Nanobody variants against the SP-beta YorD domain-containing protein

The target is the YorD domain-containing protein of bacteriophage SP-beta: MNKALAIKQLYPNAELGKDYSVRDDGEGQFIDKWSLDDPMPSDEALAAAWQEYLKLNNEKPMSQVDTQLLLIGEQLAQEKIARQQSDRMNAMLGQQIAEMKIEILQLKGGVTDES

The starting binder is a 119-residue nanobody: QWQLVESGGGLVQAGGSLRLSCTASGFTFSDHEMGWYRQTAGNEREWVAFIYNNGITHYADSVKGRFTISRDNAKNTVYLQMNSLKPEDTAVYYCATRDPYRSPGDKYWGQGTPVTVSS

A model of the two together, with the target as the first chain:
Amino acid sequence: MNKALAIKQLYPNAELGKDYSVRDDGEGQFIDKWSLDDPMPSDEALAAAWQEYLKLNNEKPMSQVDTQLLLIGEQLAQEKIARQQSDRMNAMLGQQIAEMKIEILQLKGGVTDES
Amino acid sequence: QWQLVESGGGLVQAGGSLRLSCTASGFTFSDHEMGWYRQTAGNEREWVAFIYNNGITHYADSVKGRFTISRDNAKNTVYLQMNSLKPEDTAVYYCATRDPYRSPGDKYWGQGTPVTVSS
């Protein structure tokens, strides 16, 4: 999201640098100057304005490209979670198999170690 | 000449509802952001809600979830639906707009409609 362009969607006659400015100090964009006598737009209002900007300016619509990227990202996250779960399952099964092998050896040798 | 005329104010008990209207004339209503402000005696005007010309809405924290701003561009009218009213909502409510073709644009105000919320 570009907050400066989102503000321009809400205030078409406002001038960047004069009426408002946006800065990113590495923690995300924030409004560092607001000279209008209106309250600053909320993040919700800016997010909605940004989506309208994308729609009106014929940039690849969120419904196409952004949806595909979100779906790919969700698929990658699910695959990572499934792999982590499978790794944990294999480790638990490996421990159970090792415990059963010890138990079988104790039975074959006629010696039971209960402690 | 630009005119904003508020209506719909009155006396209501706490927990009740009111719907304010503001009818505009003299400008292209659909190009304008529209806002509601309120003022109690001896205090500065407090912003309540905006609706931008693209339909996006923005609310003060004190009214979020209770008030809803809307517009009907065919009737040159902006509305403020006020639900779950509290005594602290008692104020004169003003409709306002800014000239979208000037930078900075002056803000224009209606005459106000009084709202009283009794406990």
């Amino acid at each position: 999201m570009n907050k400066a362009l989102a503000i321009k969607q809400l205030y078409p006659n406002a001038e960047l640098g004069k009426d408002y400015s946006v800065r990113d100090d590495g923690e995300g964009q924030f409004i560092d100057k607001w000279s209008l006598d209106d309250p600053m737009p909320s993040d919700e209002a800016l997010a909605a304005a940004w989506q309208e900007y994308l729609k009106l300016n014929n940039e690849k619509p969120m419904s196409q490209v952004d949806t595909q990227l979100l779906l790919i990202g969700e698929q990658l996250a699910q695959e990572k979670i499934a792999r982590q779960q499978s790794d944990r399952m294999n480790a638990m099964l490996g421990q159970q198999i090792a415990e059963m092998k010890i138990e079988i050896l104790q039975l074959k040798g006629g010696v039971t170690d209960e402690s | 000449q630009w005119q904003l005329v508020e209506s719909g104010g009155g006396l209501v008990q706490a927990g009740g509802s009111l719907r304010l209207s503001c009818t505009a004339s003299g400008f292209t209503f659909s190009d304008h952001e529209m806002g509601w402000y309120r003022q109690t005696a001896g205090n500065e005007r407090e912003w309540v809600a905006f609706i931008y010309n693209n339909g996006i809405t923005h609310y003060a924290d004190s009214v979020k979830g209770r008030f809803t701003i809307s517009r009907d561009n065919a009737k040159n009218t902006v509305y403020l639906q006020m639900n779950s009213l509290k005594p602290e909502d008692t104020a004169v409510y003003y409709c306002a707009t800014r000239d979208p073709y000037r930078s900075p644009g002056d803000k224009y105000w209606g005459q106000g409609t009084p709202v009283t919320v009794s406990s």

The target site combines helical residues (Q9, L10 and a face running from E44 to E52) with loops around Y11 to D19 and S35 to S42. Numbering is sequential along each chain and follows no antibody scheme. All structures and binding effects here are computed, not measured. Each step edits the parent sequence, meaning the best design so far.

After Y to V at position 52, in CDR2, the binder is predicted to bind more loosely. Neither the starting design nor this variant docks reliably, so no contact explains the cost of trading an aromatic ring for a small branched side chain. Tyrosine stays.

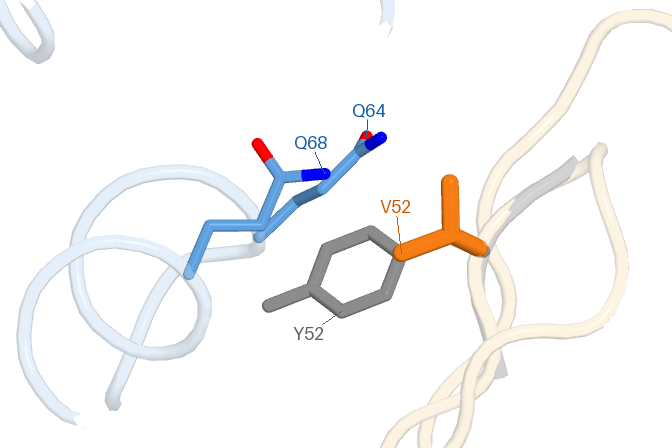
Y to V at position 52, with the old binder laid onto the new pose, the old side chain gray, the new one orange and target Q64 and Q68 blue. In every panel, a dashed line is a polar contact in that particular model; the discussion ignores those that don't recur across predictions.

In CDR3, R to N at position 98 weakens predicted binding. The edit shortens the side chain and removes a positive charge, but with the pose still uncertain, neither change can be tied to a target partner. Arginine is retained.

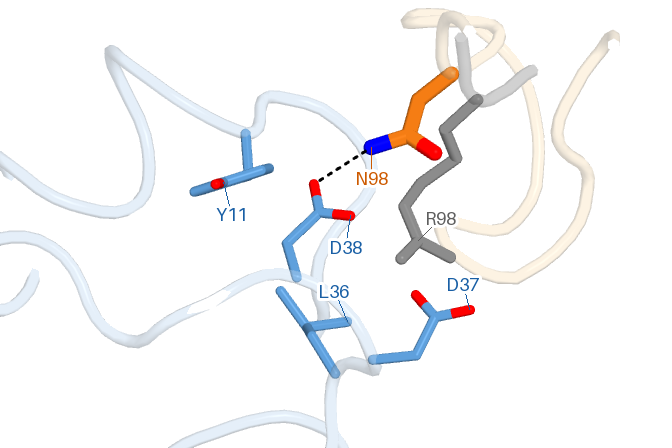
R to N at position 98, with target Y11, L36, D37 and D38.

In modelled binding, the variant with K to Y at position 107 is impaired. A flexible cation in CDR3 becomes a neutral ring, again without a dependable structure to interpret. The parent sequence keeps lysine.

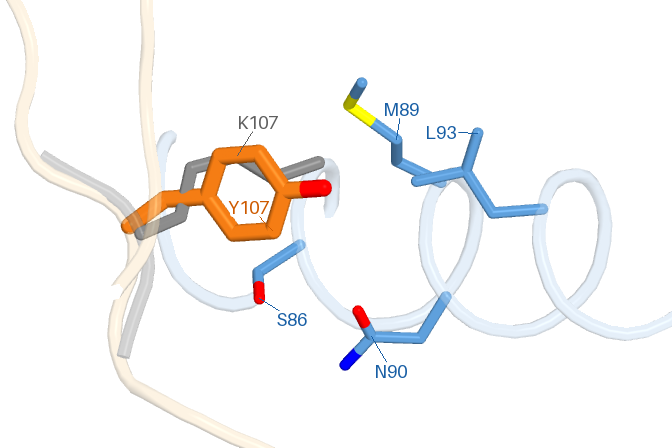
K to Y at position 107, with the old binder laid onto the new pose beside target S86, M89, N90 and L93.

Against the parent sequence, I to L at position 56 is predicted to be worse. The edit only moves a branch point in this CDR2 side chain, so shape may matter, though the docking is too uncertain to show how. It is dropped.

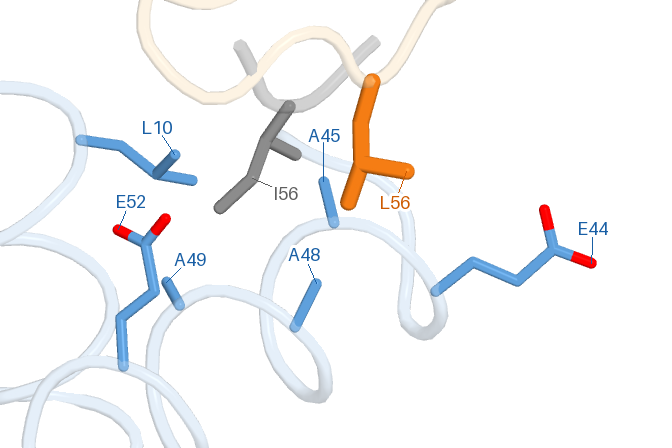
I to L at position 56, with target L10, A45, A48 and A49.

After N to Y at position 53, the binder is expected to bind more tightly. It now adopts a well-defined pose, in which this CDR2 tyrosine hydrogen-bonds to the backbone of target Q9 and rests against target L10 and P12. The ring probably covers nonpolar surface that asparagine could not. This variant becomes the parent sequence.

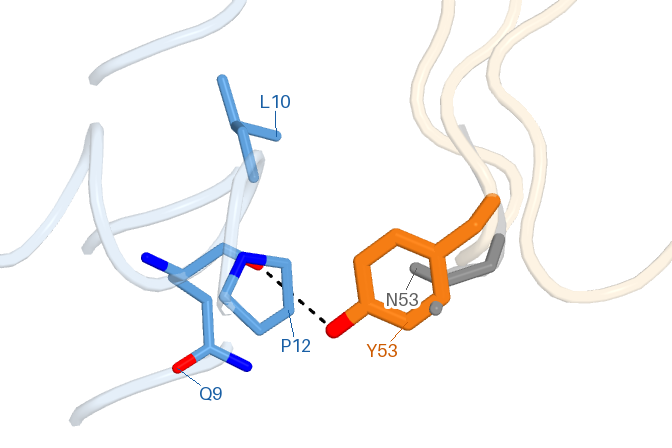
N to Y at position 53, with target Q9, L10 and P12.

At the same spot, Y to P at position 53 greatly weakens predicted binding. The pose becomes uncertain again. Proline cannot reproduce the tyrosine's hydrogen bond to target Q9 or its broad face toward target L10 and P12, and it may also distort the loop. Tyrosine remains.

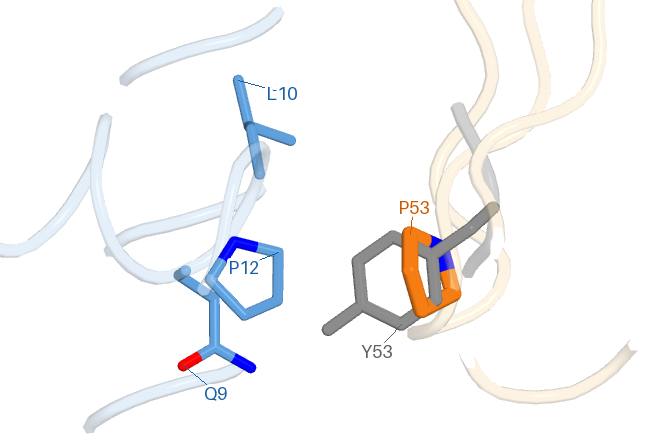
Y to P at position 53, with target Q9, L10 and P12.

Computed binding is severely impaired for the variant with I to P at position 56. The isoleucine lies against target L10, A45, A48 and A49, whereas the variant has no reliable placement. Since leucine also fared worse, although in an earlier background, this nonpolar helical patch seems to suit isoleucine's particular shape. The edit is discarded.

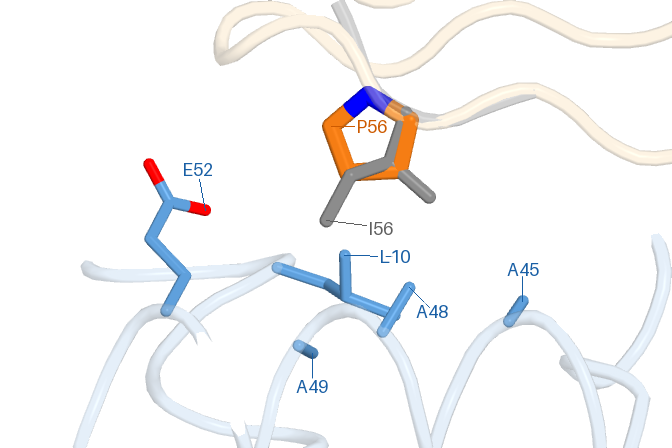
I to P at position 56, with the variant laid onto the earlier pose beside target L10, A45, A48 and A49.

Relative to the parent sequence, K to T at position 107 is modelled as far worse. The lysine lies along target D37, hydrogen-bonds to its backbone and forms a salt bridge with target D38; with threonine, the binder no longer docks convincingly. This acidic loop apparently favors a positive charge, which neither threonine nor tyrosine supplies. Lysine stays.

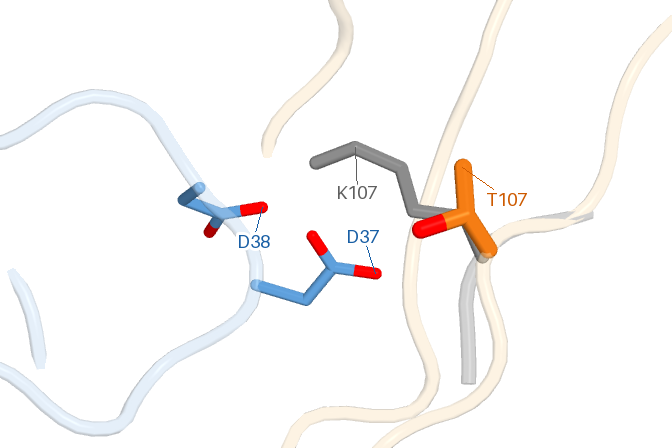
K to T at position 107, with the variant laid onto the earlier pose beside target D37 and D38.

After H to D at position 58, in CDR2, the binder is predicted to bind much more tightly. Histidine simply leans on target P41 and S42. Aspartate hydrogen-bonds to both the backbone and side chain of target S42 and touches target A45. A short carboxylate plausibly fits these neighboring donors well, and the edit is carried forward.

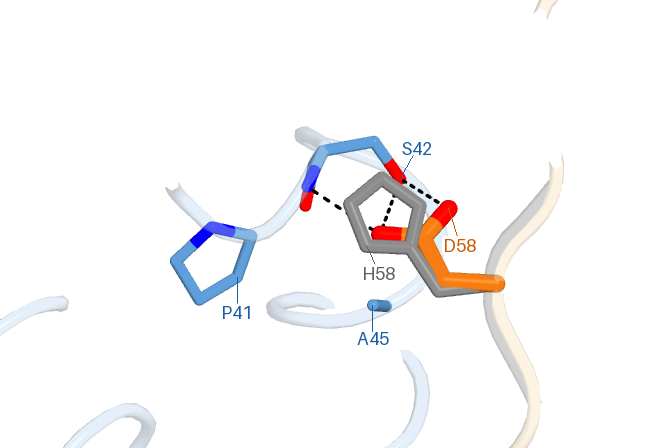
H to D at position 58, with the old binder laid onto the new pose beside target P41, S42 and A45.

In CDR1, E to N at position 33 strengthens predicted binding. Glutamate places a negative charge close to target D38, while the neutral asparagine hydrogen-bonds to the backbone of target L10. Relief of repulsion and the new bond may both contribute. The edit joins the parent sequence.

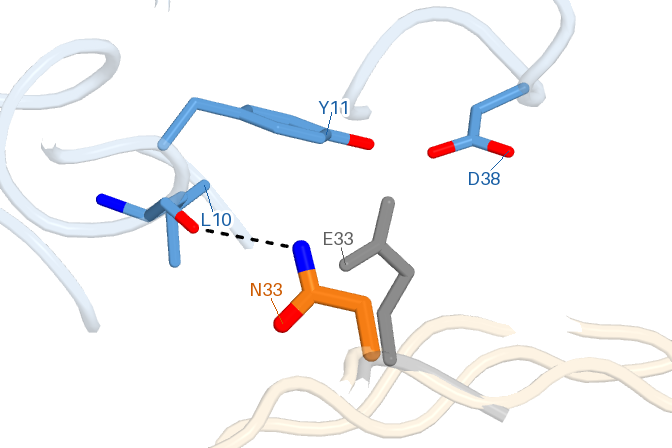
E to N at position 33, with target L10, Y11 and D38.

In predicted binding, the variant with Y to W at position 52 is badly impaired. Tryptophan keeps the tyrosine's contacts with target L10 and Y11, reaches target P41 and A45, and hydrogen-bonds to target Y11. Other contacts appear elsewhere, but binder D58 loses its bond to the target S42 backbone, and binder Y53 and I56 leave target P12 and A49, respectively. The larger ring seems to displace well-seated neighbors, and it is not kept.

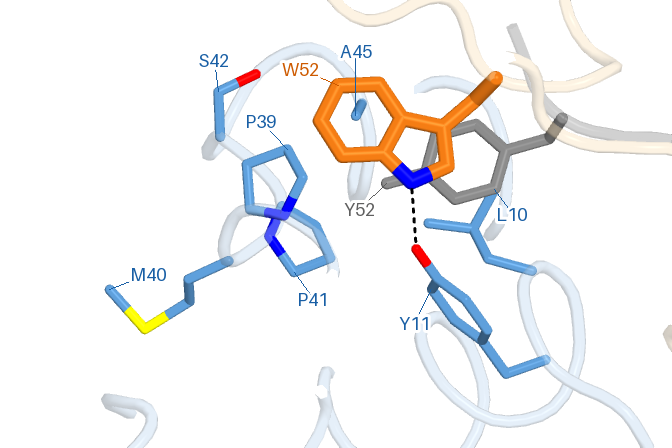
Y to W at position 52, with target L10, Y11, P41, S42 and A45.

Compared with the parent sequence, N to M at position 33 is computed to be worse. Methionine trades the hydrogen bond to the target L10 backbone for contact with target Y11, and binder Y53 slips off target L10. Because methionine is also neutral, asparagine probably offers more than the absence of charge. Asparagine stays.

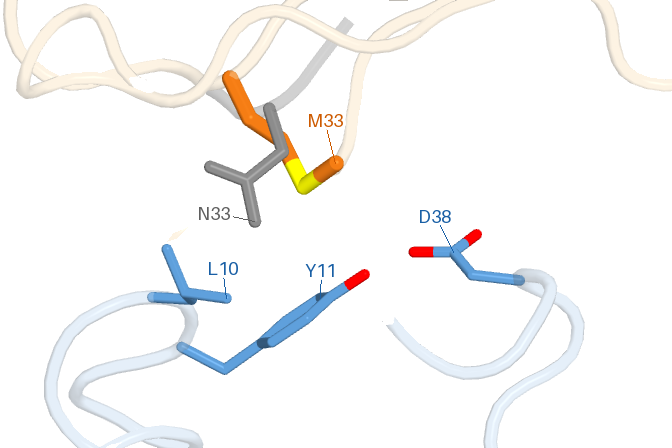
N to M at position 33, with target L10, Y11 and D38.

After P to I at position 100, the binder is expected to bind much more loosely. With proline, this part of CDR3 makes a backbone hydrogen bond to target N13. Isoleucine loses that bond and sits against target P12. The proline ring may hold the loop in a shape suited to binding, and it is retained.

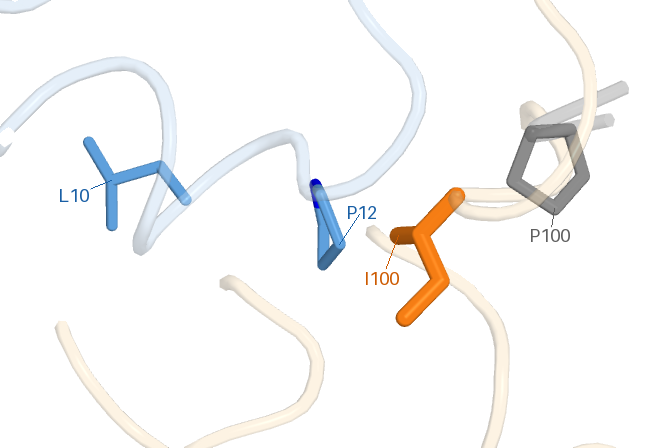
P to I at position 100, with target L10 and P12.

Further along CDR3, S to R at position 103 weakens modelled binding. Serine hydrogen-bonds to target K18 and D19, including a backbone bond to the lysine. Arginine gives these up to lie across target E15, K18 and D19, forming a salt bridge with the aspartate. That charge pair apparently fails to repay the loss of a compact polar network, so serine remains.

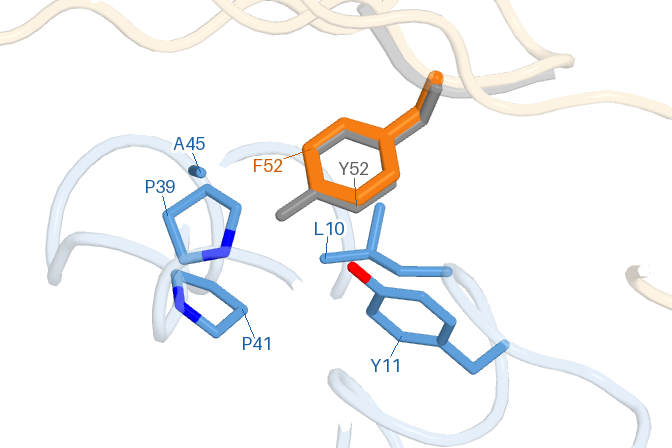
S to R at position 103, with target N13, E15, K18 and D19.

Predicted binding is impaired for the variant with R to H at position 98. Arginine contacts target L36 and makes a salt bridge with target D38, while histidine only touches and hydrogen-bonds to that aspartate. Like asparagine earlier, histidine is shorter and lacks a dependable charge, suggesting that reach and charge matter here. Arginine is kept.

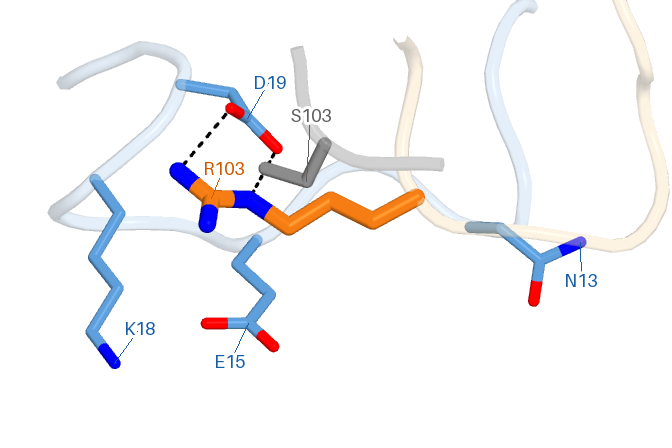
R to H at position 98, with target Y11, L36, D37 and D38.

Set against the parent sequence, Y to F at position 52 is predicted to be about equivalent. Both rings rest on target L10 and Y11, so the hydroxyl looks dispensable. Together with valine and tryptophan, this step points to a preference for a medium-sized aromatic side chain. The parent sequence keeps tyrosine.

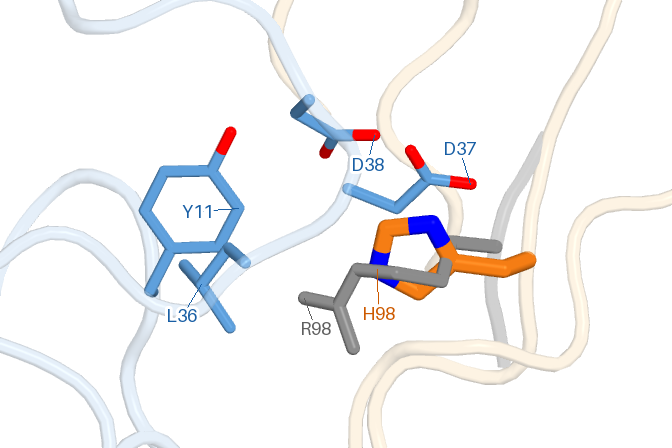
Y to F at position 52, with target L10, Y11, P39, P41 and A45.

After D to I at position 58, the binder is modelled as binding far more loosely. Isoleucine touches target P39, but its side chain cannot replace the hydrogen bonds to target S42. Contacts also shift elsewhere: binder Y53 moves from target P12 to E52, and binder S103 loses its bond to target D19. The aspartate may therefore help align the whole interface, and it stays.

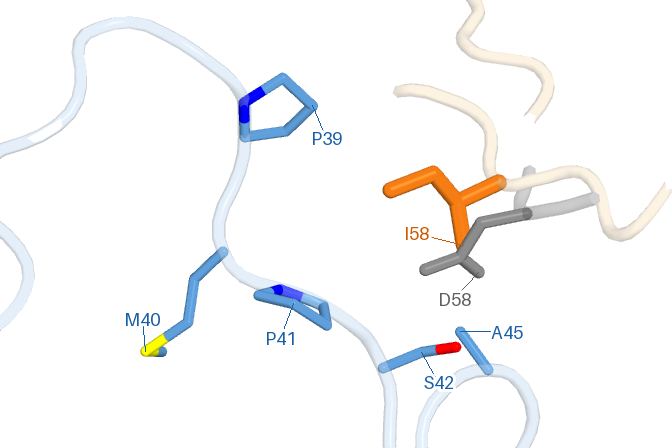
D to I at position 58, with target P39, M40, P41, S42 and A45.

A polar edit, D to Q at position 58, weakens predicted binding. Glutamine preserves the hydrogen bonds to target S42 and also reaches the target M40 backbone, perhaps explaining why it costs less than isoleucine. However, binder Y53 and I56 lose target P12 and A49, respectively, as though the longer side chain nudges CDR2 aside. The lost charge could also matter. Aspartate is retained.

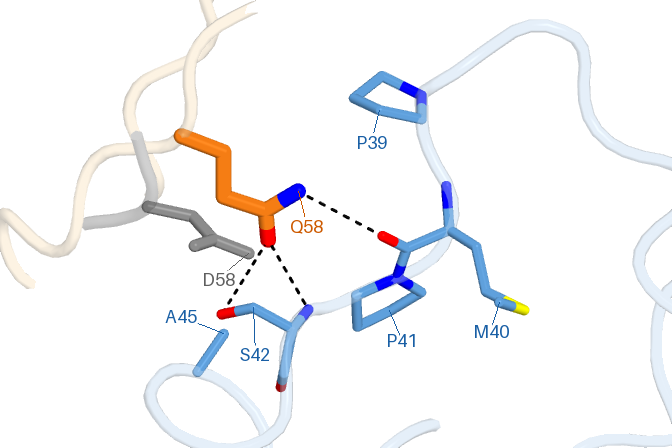
D to Q at position 58, with target M40, P41, S42 and A45.

The best design in the series carries E to N at position 33, N to Y at position 53 and H to D at position 58, and is predicted to bind far better than the start: QWQLVESGGGLVQAGGSLRLSCTASGFTFSDHNMGWYRQTAGNEREWVAFIYYNGITDYADSVKGRFTISRDNAKNTVYLQMNSLKPEDTAVYYCATRDPYRSPGDKYWGQGTPVTVSS

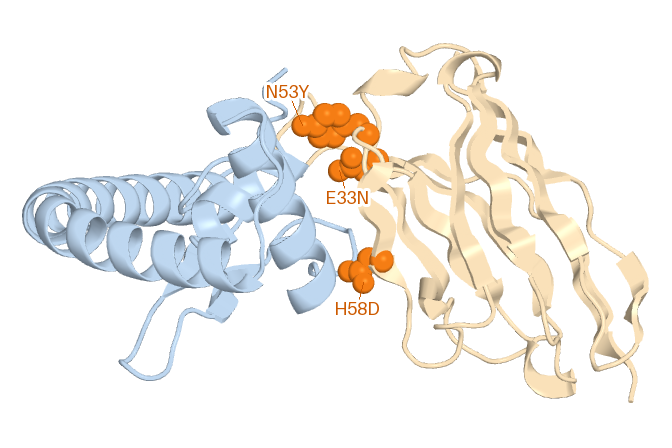
The whole final complex, with the target pale blue, the binder pale orange and the side chains that differ from the start as orange spheres.

The predictions favor a binder that covers the nonpolar surface around target L10 with tyrosine or phenylalanine at 52, tyrosine at 53 and isoleucine at 56. Around this core they favor short hydrogen-bonding side chains: aspartate at 58 for target S42, asparagine at 33 for the target L10 backbone, and serine at 103 for target K18 and D19. Binder R98 and K107 supply long, positive side chains for the target's acidic D37 and D38 loop, while binder P100 probably shapes CDR3. Binder W47, F50 and Y101 also contact the target, though no step tests them.

The same predictions argue against an acid at 33, proline at 53 or 56, and giving up the proline at 100 or the charges at 98 and 107. They also disfavor enlarging the side chains at 33, 52, 58 and 103, where added contacts come at the expense of existing ones.